Student: How does a nanobody grip a surface that mixes acidic helical side chains, lysines, hydrophobic groups and strand backbone? The target is a resolvase/invertase-type recombinase catalytic domain-containing protein from Eubacteriales.

Target: MSKKNKKLMCAVYLSVDAPDKEIQEKEEKQFRYIKDYCKGNGLKIVKSYHRAGLSRCEMQKHFVELARQIEVGELQAVVIANSRYISCGVYDLYMKVGRIAAAGGKVYSVDEGLLELPIQ

Starting nanobody: QVQLVETGGGSVQAGDSLTLSCAASERISRFLMLGWYRQVPGKEREPVAALKRLDGSTNYADSVEGRFTISRDNAKNTMYLRMSSLKPEDTAVYYCAASDYWDEPDEYEYWGQGTQVTVSS

Modelled complex:
Amino acid sequence: MSKKNKKLMCAVYLSVDAPDKEIQEKEEKQFRYIKDYCKGNGLKIVKSYHRAGLSRCEMQKHFVELARQIEVGELQAVVIANSRYISCGVYDLYMKVGRIAAAGGKVYSVDEGLLELPIQ
Amino acid sequence: QVQLVETGGGSVQAGDSLTLSCAASERISRFLMLGWYRQVPGKEREPVAALKRLDGSTNYADSVEGRFTISRDNAKNTMYLRMSSLKPEDTAVYYCAASDYWDEPDEYEYWGQGTQVTVSS
Repeated sequence: MSKKNKKLMCAVYLSVDAPDKEIQEKEEKQFRYIKDYCKGNGLKIVKSYHRAGLSRCEMQKHFVELARQIEVGELQAVVIANSRYISCGVYDLYMKVGRIAAAGGKVYSVDEGLLELPIQ
Repeated sequence: QVQLVETGGGSVQAGDSLTLSCAASERISRFLMLGWYRQVPGKEREPVAALKRLDGSTNYADSVEGRFTISRDNAKNTMYLRMSSLKPEDTAVYYCAASDYWDEPDEYEYWGQGTQVTVSS
């Protein structure tokens, strides 16, 4: 079954830096922030992930799976609140954005817009 | 490693109420999706109720809307299905389900073993 119209299908990736007791509430707030952005930018949320207790370096496995889903046409984009939440450094950010781009997808950040790699 | 265990099933009369419980081996607040399914022998497992954690929204099958309520208690690490005004056609094995992510259409990673609910006329 598909509820898709002409919008791009995206996954929301939630990542907050908070004590365990506050994570759920902050994730819900981050989700609303991203949801508002998606409505204004032609993005249909079809999947949501969260980093939960993983470190920003450890969350790479989620981006591997997201890239796989993009390759098979289940998703076209990943949406995050800010790049600082999804990487443990500039190289790690390049790896995550590059993995999505290599699969044919895009990474949108609410705070930063479309994340693109430098041209080589 | 996530285990879900249903309890509270049994035999009741039409018009009765029954509450199913689903205990999780992990903190239930970790899951982004919680749900209940049911299966009549010889038929496909069908969705009954779903709860999205991120916005608190619930969704119900048309056949149970207004009679069944999904809920959760994070402190007890348990989700519930409160069933009222039960009918013989509600007879089925009921399964709880959970997922670390939300997917459309709803898909679930972890499933319980099921609990029988039988409603006699």

Tutor: It has to bury nonpolar surface while finding partners for the polar groups it takes out of water. All structures and outcomes here are computed predictions, untested by experiment. The starting nanobody has no reliably predicted position on the target. Numbering is sequential along each chain, not by an antibody scheme.

Student: Is the binder weaker or stronger with S29Y, in CDR1?

Tutor: Stronger, by prediction. The complex now has a credible pose, with the tyrosine hydrogen-bonding to target D20 and resting against I23. Its longer reach may help, though there is no dependable serine pose for comparison. This design becomes the parent sequence, the one that further mutations build on.

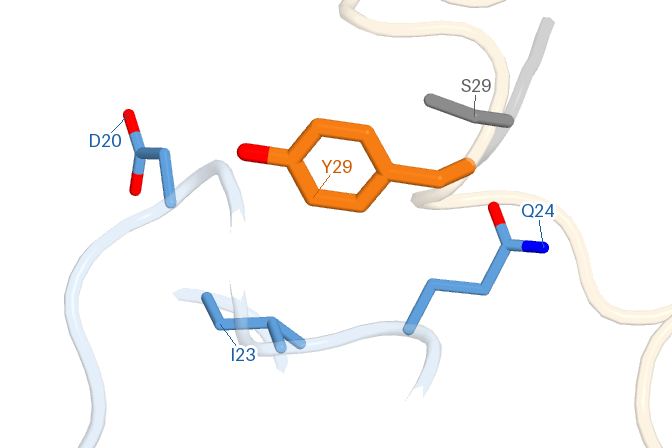
Binder mutation S29Y is shown with the old side chain in gray, the new one in orange, and target D20, I23 and Q24 in blue. These views use one predicted model apiece and draw its polar contacts as dashes; a bond that most other predictions lack is treated as absent in the text.

Student: In what direction, if any, would D103S in CDR3 move binding?

Tutor: Sharply upward, in the prediction. Aspartate forms a salt bridge with target K47, whereas serine only packs against it. Elsewhere, binder framework residue R72 gains a hydrogen bond to target Q24, and binder Y29 leaves target I23. The smaller side chain may let the nanobody seat better, outweighing the lost charge pair. D103S joins the parent sequence.

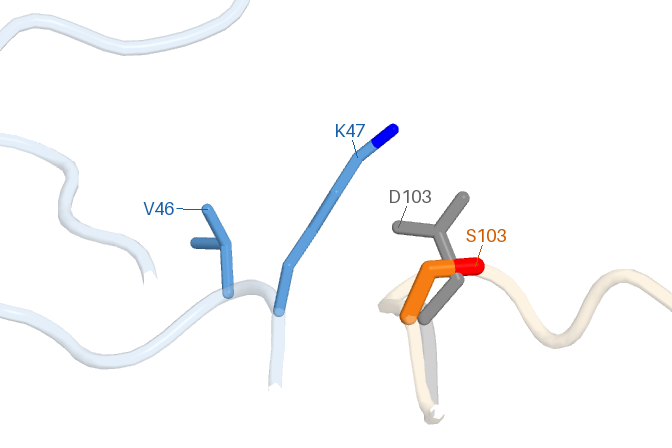
Binder mutation D103S is shown beside target V46 and K47.

Student: For the S103T design, which way does binding change, if at all?

Tutor: Downward: predicted binding deteriorates. Threonine keeps the packing on target K47 and even adds a hydrogen bond to the V46 backbone, so the contacts don't explain the decline. Perhaps its branched side chain fits the loop less comfortably. Serine stays.

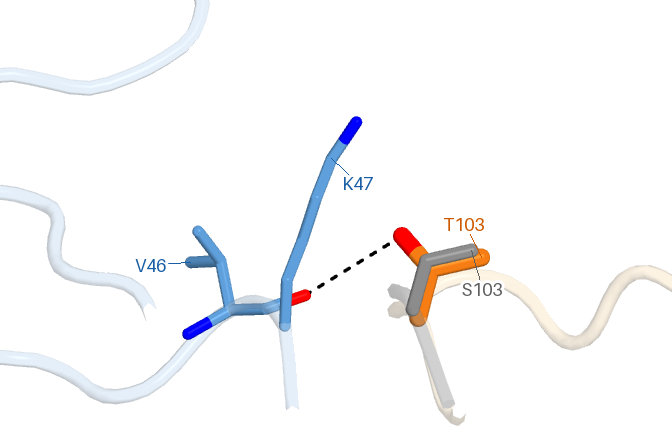
Binder mutation S103T is shown beside target V46 and K47.

Student: Would you expect L32F+L54R+D55S+Y101D to destabilise the complex?

Tutor: Yes, it is likely to be severely destabilised, and no reliable pose remains. In the parent sequence, L32 in CDR1 lies against target S48, Y49 and H50, and Y101 in CDR3 against target Y49. In CDR2, L54 covers target L14 and F31, while D55 grazes target K35. Putting charges at packing positions could be costly, but no single mutation can be blamed. None is kept.

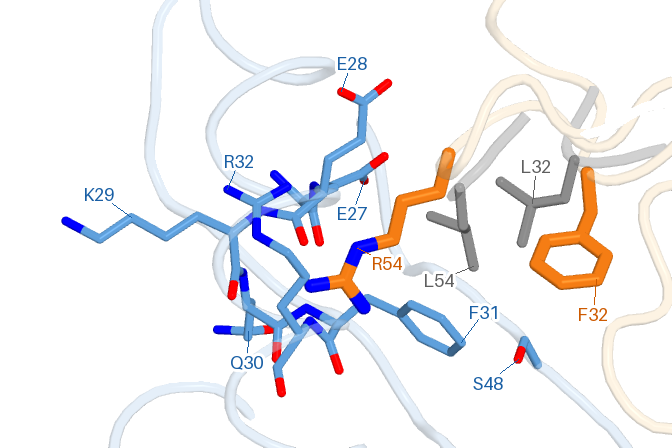
Binder mutations L54R and L32F are laid onto the parent's pose, near target E27, E28, F31 and S48.

Student: Weaker or stronger with R53K, in CDR2?

Tutor: Much weaker, as modelled. Like arginine, lysine packs against target Q24 and forms a salt bridge with E27, and binder Y29 even gains packing and a hydrogen bond with target D20. These contacts don't account for the loss, though arginine's broad, flat guanidinium group may fit better. The parent sequence keeps R53.

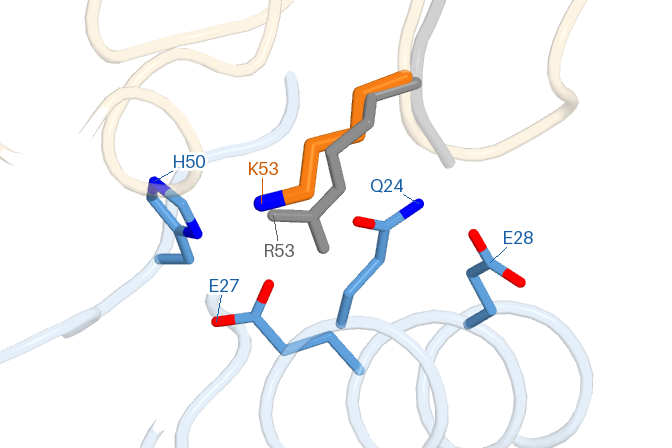
Binder mutation R53K is shown with target Q24, E27, E28 and H50.

Student: Which way, if any, would Y29D move binding?

Tutor: Downward, the prediction says. In the current parent sequence, Y29 only brushes target D20, Q24 and H50, and aspartate keeps just the faint contact with Q24 and H50. A negative charge near target D20 may be unwelcome, or the ring's bulk may be missed. Tyrosine stays.

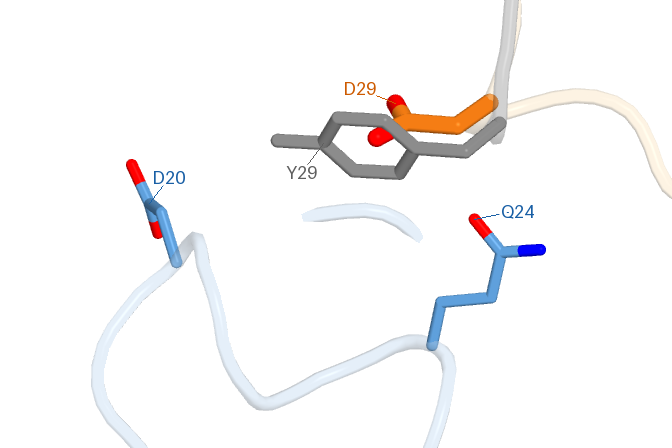
Binder mutation Y29D is shown near target D20 and Q24.

Student: For L54E, what is the direction of any change?

Tutor: Steeply downward: predicted binding deteriorates, and the pose becomes uncertain. Leucine sits against target L14 and F31, where a carboxylate would presumably shed water without gaining a polar partner. The nearby target acids E27 and E28 might also repel it. The parent sequence is unchanged.

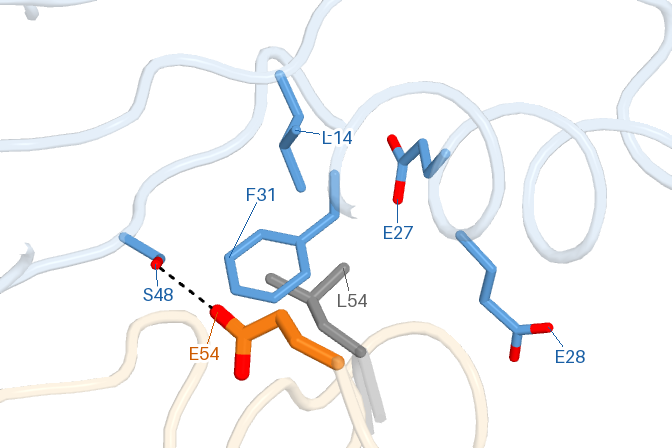
Binder mutation L54E is shown with target L14, E27, E28, F31 and S48.

Student: Would Y29H+R30Y+L54G+D100N destabilise the complex?

Tutor: Yes, greatly, according to the prediction, which no longer places the binder with confidence. Beforehand, binder Y29 and D100 touch the target only lightly, R30 in CDR1 hydrogen-bonds through its backbone to target H50, and binder L54 meets target L14 and F31. Glycine cannot supply that packing, which makes it a suspect, but the effects can't be separated. All are dropped.

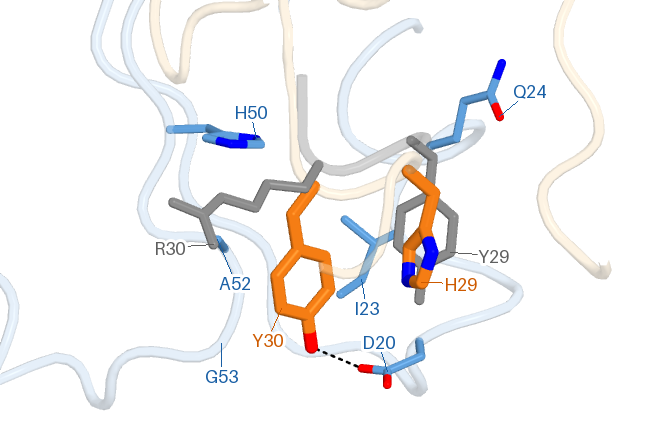
Binder mutations R30Y and Y29H are shown with target D20, I23, Q24, H50, A52 and G53.

Student: Is the binder weaker or stronger with Y29F+L32F+W102Y+E104T?

Tutor: Far weaker by prediction, with no trustworthy pose. In the parent sequence, W102 in CDR3 lies along target I45, V46, K47 and S48. The backbones of binder W102 and E104 hydrogen-bond to those of target S48 and V46, respectively, much as strands pair in a sheet. The new side chains might disturb this pairing or the adjacent packing of binder L32, but the cause isn't isolated. The parent sequence stands.

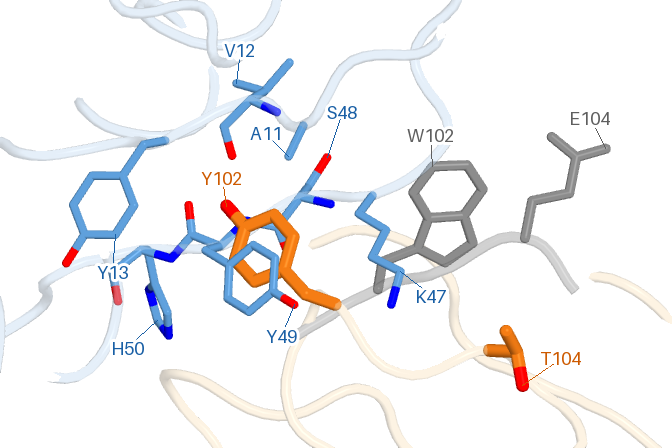
Binder mutations W102Y and E104T are laid onto the parent's pose, near target Y13, K47, S48, Y49 and H50.

Student: In what direction, if any, would L54I move binding?

Tutor: Far downward, as computed. Isoleucine still contacts target L14 and F31. Binder R53 loses its packing on target Q24, while binder Y29 gains packing and a hydrogen bond with target D20. That exchange hardly explains so large a drop. Isoleucine branches closer to the backbone, so shape may matter as well as hydrophobicity. Leucine stays.

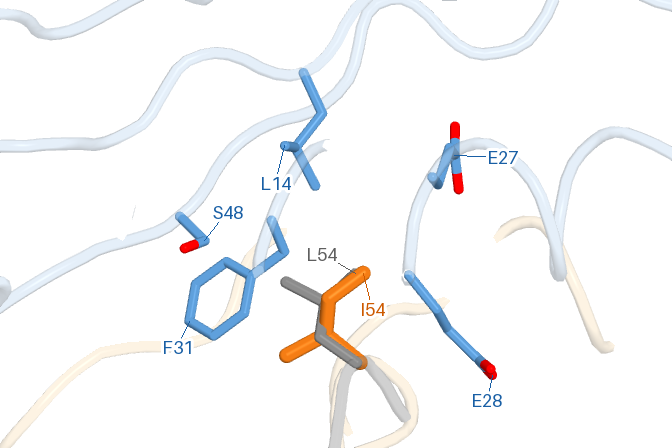
Binder mutation L54I is shown with target L14, E27, E28, F31 and S48.

Student: For K52Y+D100H+Y101T+P105N, which way does binding go, if it changes?

Tutor: Upward: predicted binding improves. Binder positions 52 in CDR2 and 105 in CDR3 make no lasting target contact before or after. Position 100 still skims target H50, and threonine at 101 packs against target Y49 as tyrosine does. The visible gain is at binder Y29, which hydrogen-bonds to target D20 and packs against D20 and Q24. The benefit may be indirect, perhaps through loop shape, and no one mutation can take the credit. All enter the parent sequence.

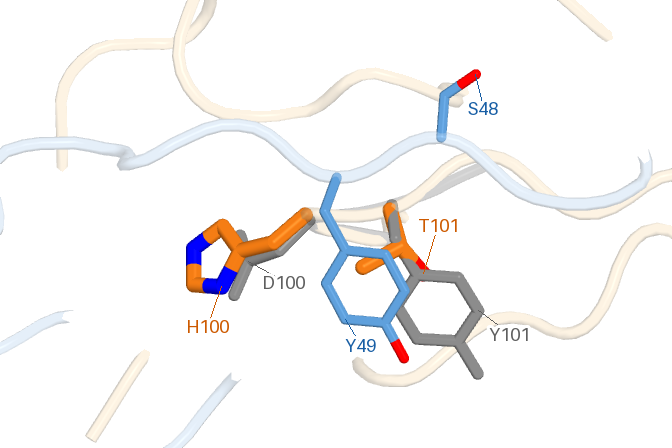
Binder mutations Y101T and D100H are shown beside target S48 and Y49.

Student: Would you expect W102L to destabilise the complex?

Tutor: Yes, a large loss of stability is predicted. Leucine keeps the backbone hydrogen bond with target S48 but loses tryptophan's packing from I45 through S48. Binder T101 picks up target K47, and binder Y29 comes off target Q24. Backbone pairing apparently isn't enough without the broad indole ring. W102 is retained.

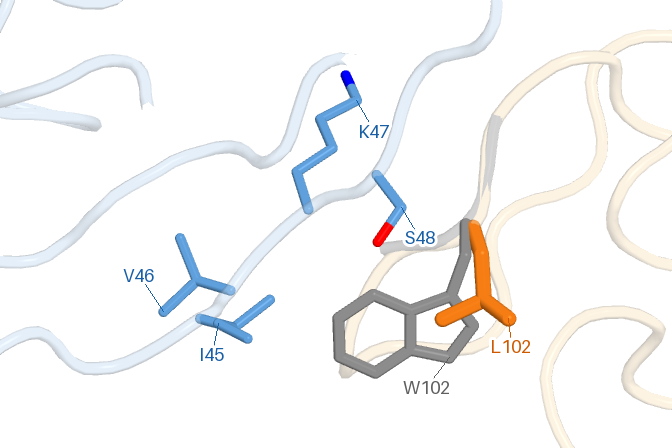
Binder mutation W102L is shown with target I45, V46, K47 and S48.

Student: Weaker or stronger with L32S?

Tutor: Much weaker, in the prediction. Serine trades leucine's packing on target S48, Y49 and H50 for a hydrogen bond to H50. Binder Y29 also loses its hold on target D20 and Q24, although the backbone of binder R53 gains a hydrogen bond to that glutamine. The new polar contacts seem a poor substitute for nonpolar bulk. The parent sequence keeps L32.

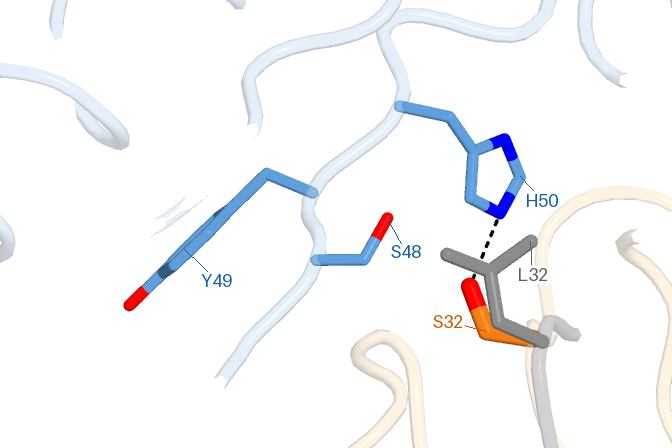
Binder mutation L32S is shown with target S48, Y49 and H50.

Student: Which way, if any, would L54S move binding?

Tutor: Strongly downward, as modelled. Serine still touches target F31 but no longer reaches L14. Binder R30 and D55 gain packing on target A52 and F31, respectively, while binder Y29 loses it on target Q24. Serine is probably too small and polar for the patch that leucine covers, and it isn't kept.

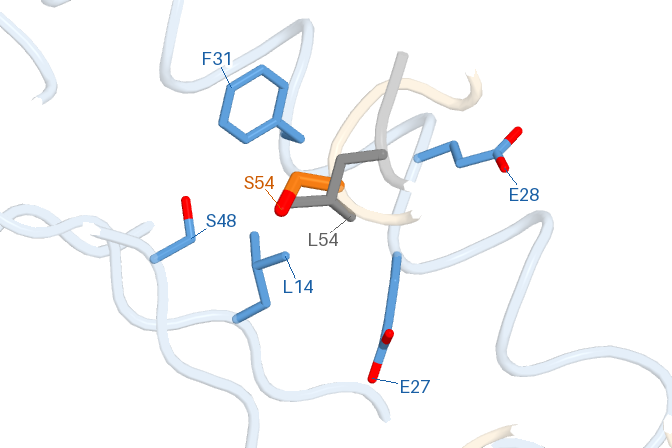
Binder mutation L54S is shown with target L14, E27, E28, F31 and S48.

Student: For R27M, in CDR1, what is the direction of any change?

Tutor: No direction: predicted binding stays about the same. Arginine's salt bridge with target D20 gives way to a glancing methionine contact, and binder Y29 loses its hydrogen bond and packing there too. Contacts with D20 may be worth little overall, perhaps because water competes for it. With no gain, R27 stays.

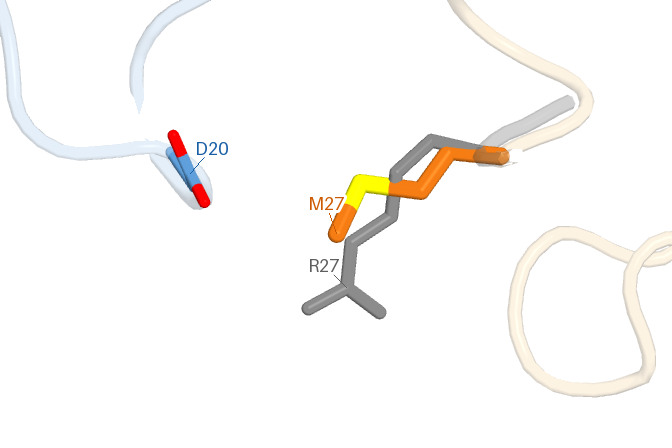
Binder mutation R27M is shown beside target D20.

Student: Which design comes out best overall?

Tutor: The one carrying S29Y+K52Y+D100H+Y101T+D103S+P105N. It is predicted to bind far better than the starting nanobody, and its interface is modelled with confidence.

Final sequence: QVQLVETGGGSVQAGDSLTLSCAASERIYRFLMLGWYRQVPGKEREPVAALYRLDGSTNYADSVEGRFTISRDNAKNTMYLRMSSLKPEDTAVYYCAASHTWSENDEYEYWGQGTQVTVSS

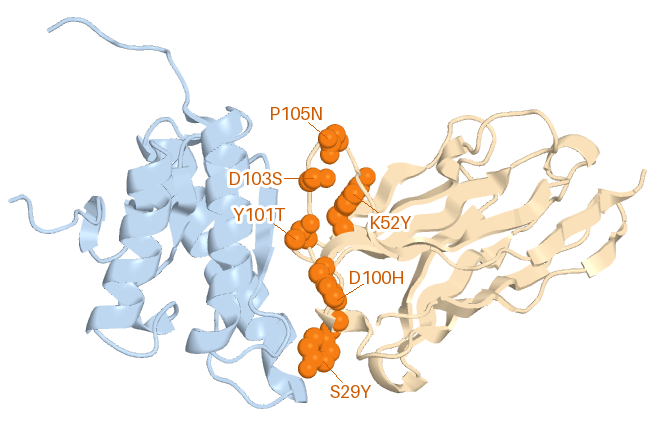
The whole final complex is shown with the target in pale blue, the binder in pale orange, and side chains that differ from the start as orange spheres.

Student: So what does this target want from a binder?

Tutor: The predictions favor well-shaped hydrophobic side chains: binder L54 on target L14 and F31, binder L32 on target S48 through H50, and binder W102 along target I45 through S48. Beside these, binder T101 rests on target Y49, and binder E104 pairs with the backbone of target V46 and forms a salt bridge with target K44.

They also favor arginine at binder position 53, facing target E27, a small serine at 103 and tyrosine at 29. Binder R30 hydrogen-bonds to target H50 and A52, and framework R72 and N74 to target Q24, though no design isolates their value. Binder position 27 tolerates methionine.

The predictions argue against shrinking binder L32 or W102, replacing R53 with lysine, or putting an acidic, small or beta-branched residue at 54. Here they favor preserving close packing over adding a hydrogen bond.